User: The target is a type II toxin-antitoxin system RelE/ParE family toxin from Bacteroidota.

Target sequence: MPVNVIYNKKFLKDLALLPSKQRIKVEKLVFQEIPAYEHLSEIKNLKKLQGYELYFRIRVGDYRIGLKIENQNLVFERILHRKDIYNLFP

Starting nanobody, numbered sequentially along the chain: QVQLAESGGGLVQPGGSLRLSCSASGGTFNPFAMGWYRQAPGKQRELVASIIGLSGPYTNYADSVKGRFTISRDNVEKRVYLEMNNLKPEDTAVYYCNALSLDGEYWGQGTQVTVSS

Folding the sequences together gives this model.
Amino acid sequence: MPVNVIYNKKFLKDLALLPSKQRIKVEKLVFQEIPAYEHLSEIKNLKKLQGYELYFRIRVGDYRIGLKIENQNLVFERILHRKDIYNLFP
Amino acid sequence: QVQLAESGGGLVQPGGSLRLSCSASGGTFNPFAMGWYRQAPGKQRELVASIIGLSGPYTNYADSVKGRFTISRDNVEKRVYLEMNNLKPEDTAVYYCNALSLDGEYWGQGTQVTVSS
Repeated sequence: MPVNVIYNKKFLKDLALLPSKQRIKVEKLVFQEIPAYEHLSEIKNLKKLQGYELYFRIRVGDYRIGLKIENQNLVFERILHRKDIYNLFP
Repeated sequence: QVQLAESGGGLVQPGGSLRLSCSASGGTFNPFAMGWYRQAPGKQRELVASIIGLSGPYTNYADSVKGRFTISRDNVEKRVYLEMNNLKPEDTAVYYCNALSLDGEYWGQGTQVTVSS
């Protein structure tokens, strides 16, 4: 069953503010690679956030992609530096 | 202040085609995402298609329009287009251009598309 992806507006703003090297890497991952997957298990470096049932993060270098996963829907919500993710996400 | 304007709407028979255009005026405009939304009477506004990303044009489509609609951007003319093919009565709606930039979100006033025999 194909993965359904949703990009919220705050995520897109976070992405636009990344330095260009990290932005290019994240754009390829979230717009090209992940939507082509058939199963959530294909996502590398995906971890559940401690204390939350539906919230996860993906590690990309010094940055963390914060997402909510519910019923086959991946909602991309934030991109934060590793120092900030546990304070600001969810 | 930046303003978005849509054009290209109208009345078309089922199976027909239309090309919507969106242009920006009234200021400096550097969006990181642009797209088309539509709203039919009695329904919520829904995303139709978007073009996203500063490093490459990545596109996204609603399932109901995949294979029939194409979003594109003309960086020289600073326009975004929605080419709509094989139109169906269910595509009848007001279509809105939308843009996201660091300084805010912008919407056009809308253009009516009516698909009827």

Reply: All structures and binding effects discussed here are inferred by computation, not observed in experiments.

User: The first candidate combines F32V, G53A and Y58P. In CDR1, Phe32 rests against the target's Leu12, Lys13 and Ala16. In CDR2, Gly53 grazes the target's Glu27, and Tyr58 lies against Glu27 and Phe31. Do these replacements leave binding intact?

Reply: No, they are predicted to impair it, and no reliable pose emerges. Losing two aromatic rings may strip away packing, and proline may distort CDR2, but the individual effects can't be separated. The starting design remains the template, the best design so far.

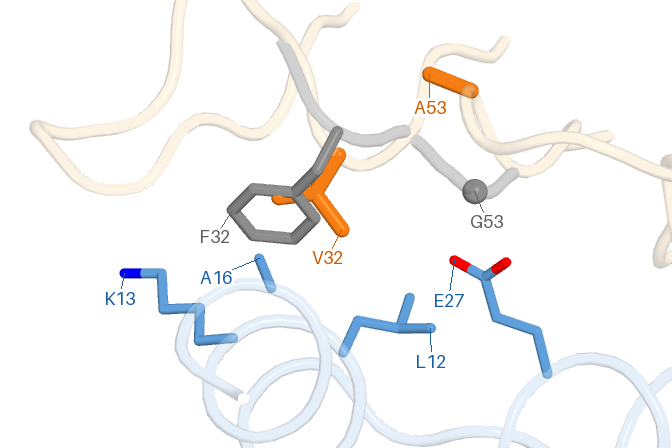
F32V and G53A near the target's Leu12, Lys13, Ala16 and Glu27, with old side chains in gray, new ones in orange and target residues in blue. Each close-up shows one of several predicted models, with close polar atoms joined by dashes; a bond that most other predictions lack is treated as absent in the text.

User: Ala33 in CDR1 only brushes the target's Leu12. Estimate whether A33W improves, impairs or maintains binding.

Reply: It likely maintains binding. Trp33 settles against Leu12, so there seems to be room for a large ring, but the extra contact brings no clear predicted gain. The template keeps alanine.

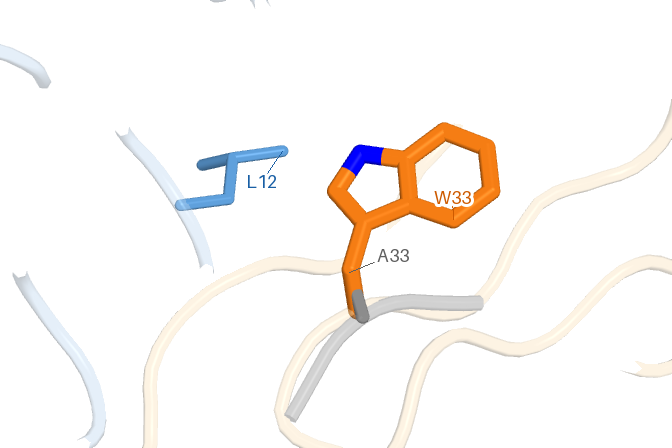
A33W beside the target's Leu12.

User: Take T28I, F32I and S101T together. Thr28 in CDR1 and Ser101 in CDR3 have no lasting contact with the target, while Phe32 meets its Leu12, Lys13 and Ala16. Is the binder's affinity intact?

Reply: Predicted affinity actually increases, and this candidate becomes the template. Ile32 covers the same target residues as phenylalanine, Thr101 just reaches the target's Lys13, and Ile28 makes no steady contact. An aliphatic side chain may fit that helical surface better than a ring, though no single replacement can be credited.

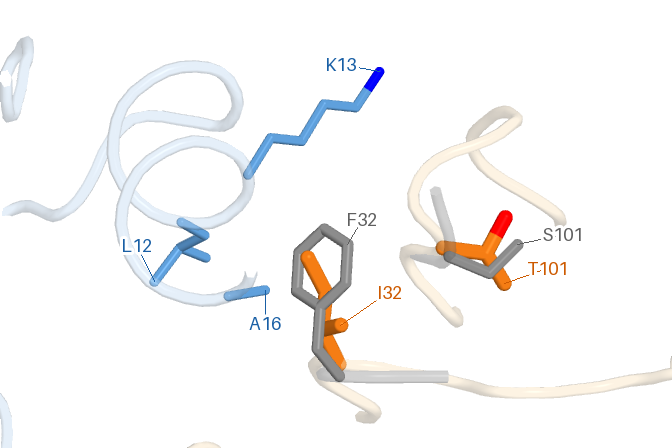
F32I and S101T with the target's Leu12, Lys13 and Ala16.

User: Now consider I32K, I52F and S55N. Ile32 lies on the target's Leu12, Lys13 and Ala16. In CDR2, Ile52 meets the target's Phe31, while Ser55 touches its Ile24 and hydrogen-bonds to Glu27 through both side chain and backbone. Does binding survive?

Reply: No, predicted binding is severely impaired, with no dependable pose. Lysine puts a charge on a largely nonpolar patch, phenylalanine may crowd its neighbors, and asparagine may disturb the bonds to Glu27. Any of these could contribute, and none is kept.

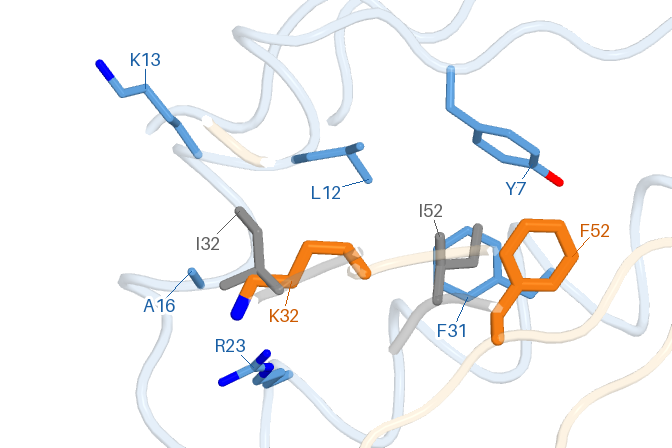
I32K and I52F among target residues including Leu12, Lys13, Ala16 and Phe31.

User: The binder's Gly53 lightly touches the target's Glu27 and Phe31. What is your estimate for G53Q?

Reply: It likely improves binding, and Gln53 joins the template. Glutamine makes no steady target contact itself, but its neighbors rearrange. The binder's Ile52 gains the target's Leu12. Leu54 gains packing on the target's Leu15 and Glu27, while giving up Arg23 and a backbone hydrogen bond to Glu27. Ser55 leaves the target's Ile24. Replacing a flexible glycine may favor a better-fitting loop shape.

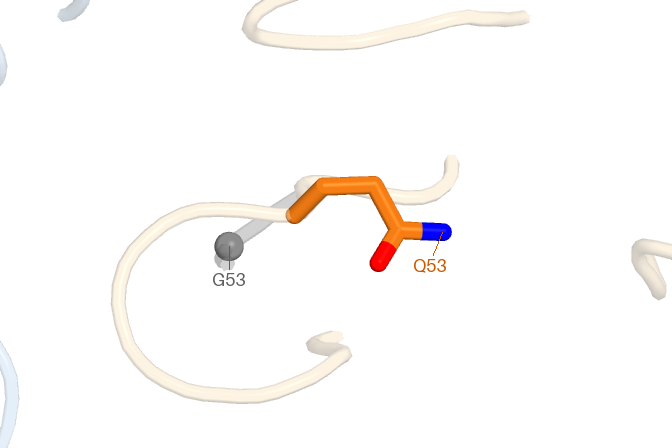
G53Q, with the old binder laid onto the new pose.

User: Ser55 hydrogen-bonds to the target's Glu27 through its hydroxyl and its backbone. Does S55G leave affinity intact?

Reply: No, predicted affinity drops sharply. Gly55 retains only the backbone bond. The binder's Leu54 comes away from the target's Glu27 and Phe31, and Tyr58 trades its hydrogen bond to Glu27 for one to the target's Gln32. The serine hydroxyl probably anchors this whole stretch of CDR2, so the template keeps it.

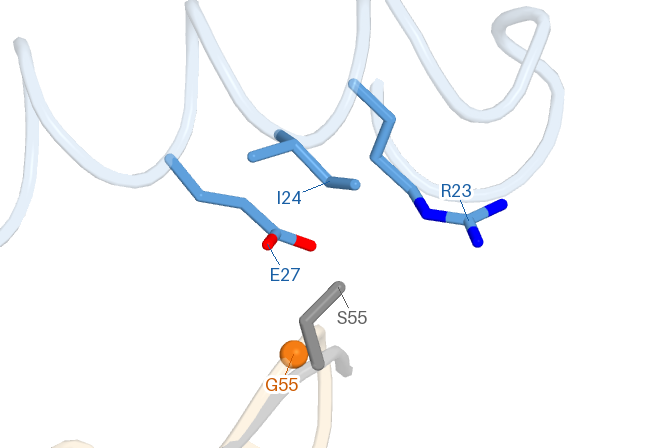
S55G near the target's Arg23, Ile24 and Glu27.

User: Gly104 in CDR3 makes only glancing contact with the target's Lys13. Does G104W leave binding intact?

Reply: Yes, predicted binding is essentially untouched. Trp104 finds no steady partner on the target, so its bulk presumably sits clear of the interface. The template is unchanged.

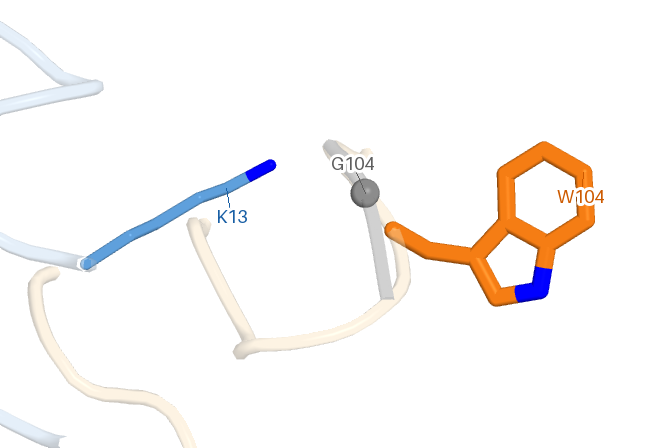
G104W near the target's Lys13.

User: The next candidate carries I52K, S55T and T101K. Ile52 sits against the target's Leu12 and Phe31, Ser55 bonds to its Glu27, and Thr101 skims its Lys13. Estimate whether binding improves, suffers or holds.

Reply: It likely suffers greatly, and the complex can't be modelled with confidence. Lys52 would bring a charge to hydrophobic partners, threonine's extra methyl might crowd the Glu27 site, and Lys101 might repel the target's Lys13. Which matters most is unresolved, and all are dropped.

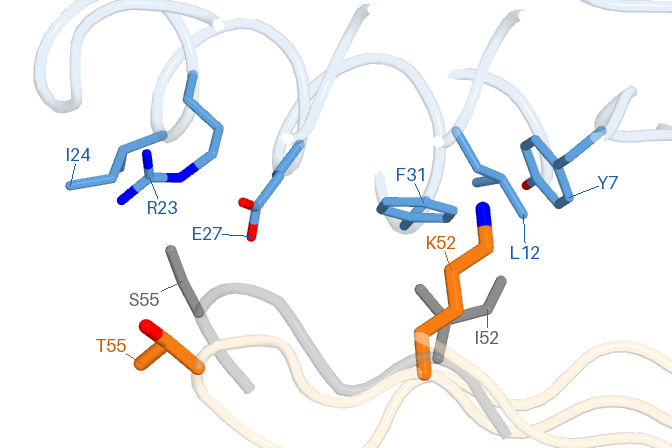
S55T and I52K, with the variant laid onto the earlier design's pose, near the target's Leu12, Glu27 and Phe31.

User: In the current template, Ile32 rests on the target's Lys13 and Ala16. Is affinity intact after I32L?

Reply: Yes, predicted affinity is intact. Leu32 meets the same target residues, which suggests that either branching pattern suits this spot when size and hydrophobicity are preserved. Isoleucine stays.

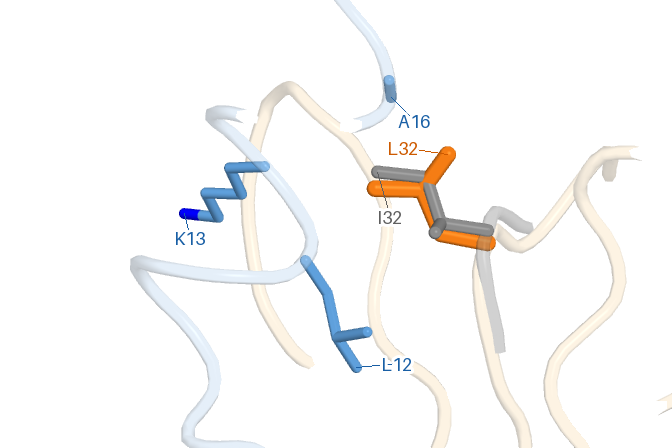
I32L with the target's Leu12, Lys13 and Ala16.

User: Leu102 in CDR3 leans on the target's Leu17. Does L102F leave binding intact?

Reply: No, it is predicted to impair binding. Phe102 still reaches Leu17, so the contacts don't explain the decline. A flat, rigid ring may simply fit there less well than leucine, which the template retains.

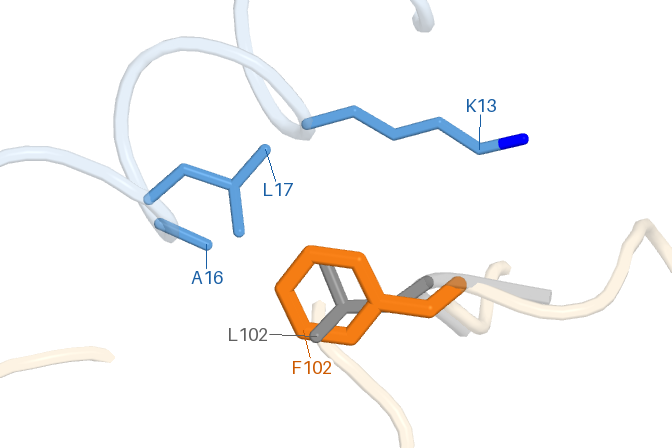
L102F beside the target's Lys13, Ala16 and Leu17.

User: Estimate the effect of I32K alone, where isoleucine lies against the target's Lys13 and Ala16.

Reply: It likely impairs binding heavily, leaving no trustworthy pose, and is not adopted. Lysine probably spoils a nonpolar contact while placing a positive charge beside the target's Lys13. This replacement could account for the earlier loss with I52F and S55N, although that doesn't show those two are harmless.

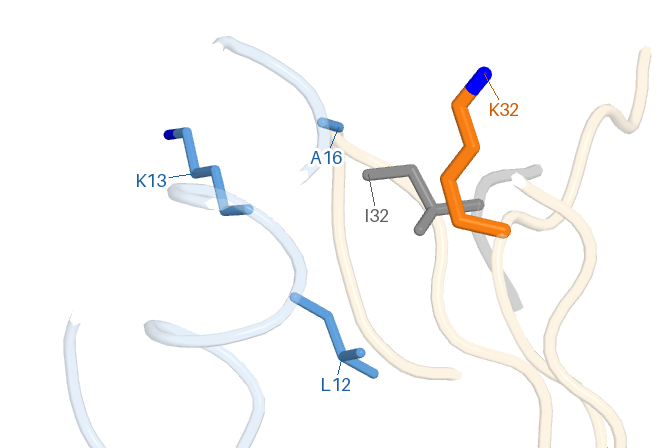
I32K near the target's Leu12, Lys13 and Ala16.

User: S55Y puts a different hydroxyl-bearing side chain where serine hydrogen-bonds to the target's Glu27. Does affinity hold?

Reply: No, predicted affinity falls steeply. Tyr55 lies across the target's Glu27, Phe31 and Gln32 and hydrogen-bonds to Gln32, while the binder's Ile52 picks up the target's Tyr7. However, position 55 no longer bonds to Glu27, and neither does the binder's Tyr58. Leu54 also loses the target's Glu27 and Phe31. As with glycine, new contacts apparently can't make up for disrupting the network around Glu27. Serine stays.

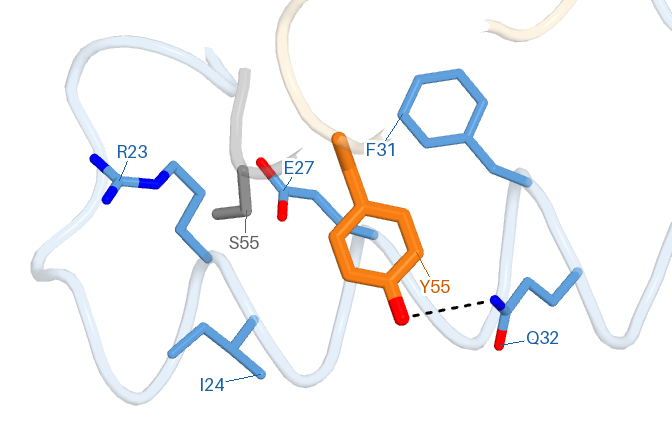
S55Y with target residues including Glu27, Phe31 and Gln32.

User: Ile52 nestles against the target's Leu12 and Phe31. Does I52V leave binding intact?

Reply: Yes, binding is expected to be about the same. Val52 keeps both partners, although the binder's Leu54 slips off Phe31. A slightly smaller hydrophobic side chain seems sufficient, but offers no advantage, so the template keeps isoleucine.

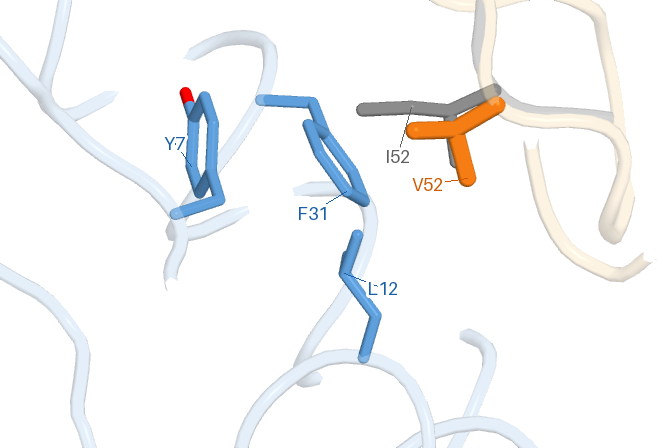
I52V with the target's Tyr7, Leu12 and Phe31.

User: Pro57 in CDR2 has no persistent contact with the target. Estimate whether P57V improves, impairs or maintains binding.

Reply: It likely improves binding, and this candidate becomes the template. Val57 makes no steady contact either, but the binder's Ser55 gains a hydrogen bond to the target's Arg23, and the backbone of Gly56 gains one to the target's Glu27. Removing proline's constraint on the backbone plausibly lets the loop line up these polar groups.

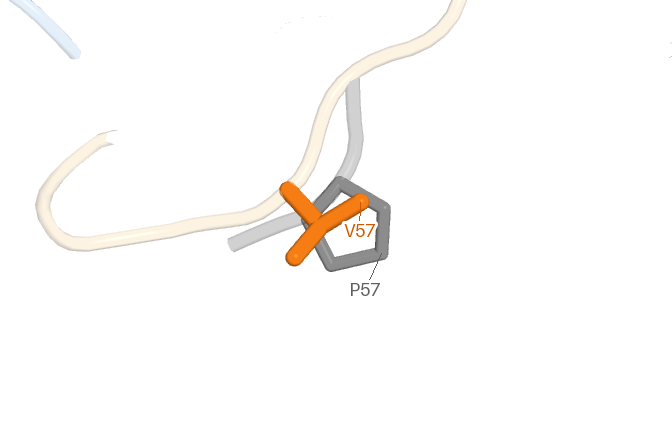
The P57V replacement in close-up.

User: Asn98, at the base of CDR3, grazes the target's Lys9. Does N98P leave affinity intact?

Reply: No, predicted affinity drops. Pro98 has no steady target contact, and the binder's framework residue Asn60 loses its packing on the target's Tyr7. Proline lacks a backbone NH and restricts the chain, so it may disturb the support for CDR3 and subtly alter how the binder sits. Asparagine is retained.

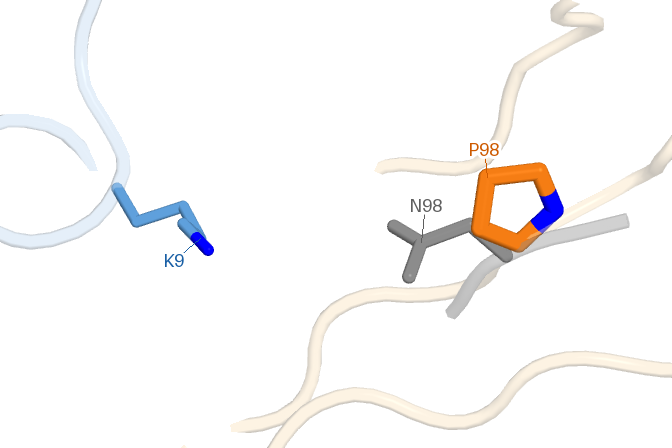
N98P near the target's Lys9.

User: Glu105 in CDR3 lies against the target's Lys9 and forms a salt bridge with it. Does E105W leave binding intact?

Reply: No, it is predicted to impair binding severely. Trp105 has no lasting target contact, and the pose shifts. The binder's Ile32 loses the target's Lys13 and Ala16, and Ile52 loses Leu12. Instead, the binder's Tyr58 meets the target's Lys28, and Asn60 hydrogen-bonds to the backbone of the target's Phe31. The salt bridge probably helps fix the binder's orientation, though tryptophan's bulk may also contribute. Glutamate stays.

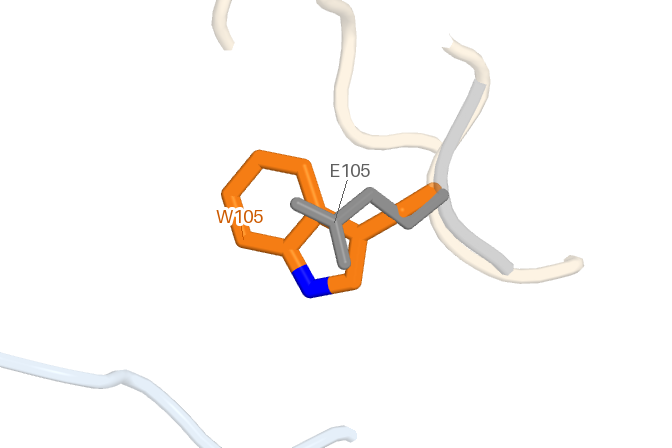
E105W, with the old binder laid onto the new pose.

User: Thr101 only just touches the target's Lys13. Estimate the effect of T101S, which restores the starting residue.

Reply: It likely maintains binding, and Ser101 makes the same faint contact. This hints that the earlier gain owed more to F32I or T28I, although the template has changed since then. Threonine remains.

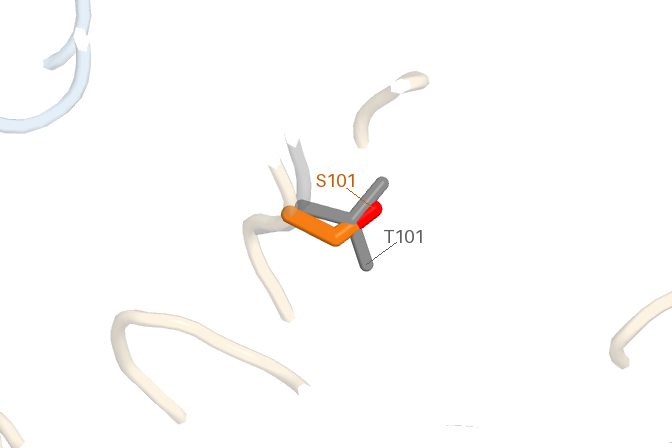
The T101S replacement in close-up.

User: T101D places a negative charge at that same light contact with the target's Lys13. Is affinity intact?

Reply: Yes, predicted affinity is about the same. Asp101 still only brushes Lys13 and forms no salt bridge, perhaps because it is poorly placed to reach the charged tip. The template is unchanged.

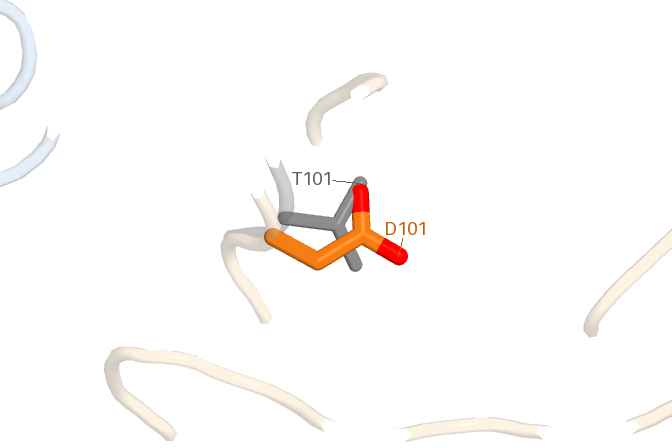
The T101D replacement in close-up.

User: Which design is best overall, and what does this target want from a binder?

Reply: The best is the template carrying T28I, F32I, G53Q, P57V and S101T. It is predicted to bind far better than the starting nanobody, with a confidently modelled interface.

Final sequence: QVQLAESGGGLVQPGGSLRLSCSASGGIFNPIAMGWYRQAPGKQRELVASIIQLSGVYTNYADSVKGRFTISRDNVEKRVYLEMNNLKPEDTAVYYCNALTLDGEYWGQGTQVTVSS

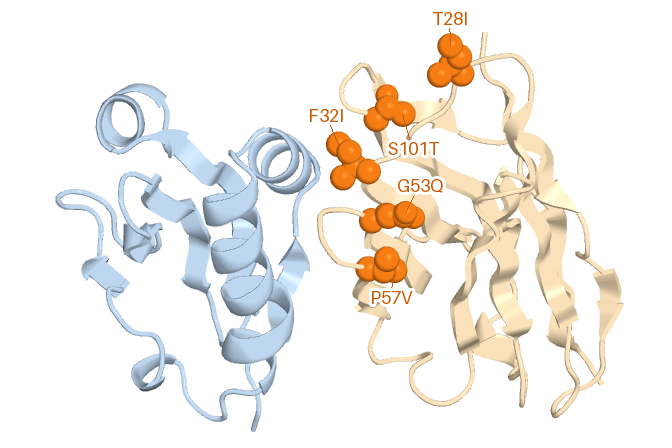
The whole final complex, with the target in pale blue, the binder in pale orange and side chains that differ from the start as orange spheres.

The predictions favor a hydrophobic contact surface held between two polar anchors. One anchor is the target's Glu27, which takes hydrogen bonds from the binder's Ser55, Gly56 backbone and Tyr58, with Ser55 also bonding to the target's Arg23. The other is the target's Lys9, which forms a salt bridge with the binder's Glu105 and a hydrogen bond with framework Tyr37.

Between them, mid-sized aliphatic side chains are favored. The target's Lys13 and Ala16 suit isoleucine or leucine at binder position 32, its Leu12 and Phe31 suit isoleucine or valine at 52, and its Leu17 prefers leucine at 102. The binder's Leu54 covers the target's Leu15, Ala16, Glu27 and Phe31, and Leu100 covers Lys9, Leu12 and Lys13, though neither leucine is varied here.

Residues without steady target contact also matter: Gln53 and Val57 in the binder each improve predicted binding, probably by shaping CDR2. Binder positions 33 and 104 tolerate tryptophan, and 101 accepts serine, threonine or aspartate, without a clear preference. The predictions argue against lysine at 32, glycine or tyrosine at 55, proline at 98, phenylalanine at 102, and trading the salt bridge at 105 for tryptophan.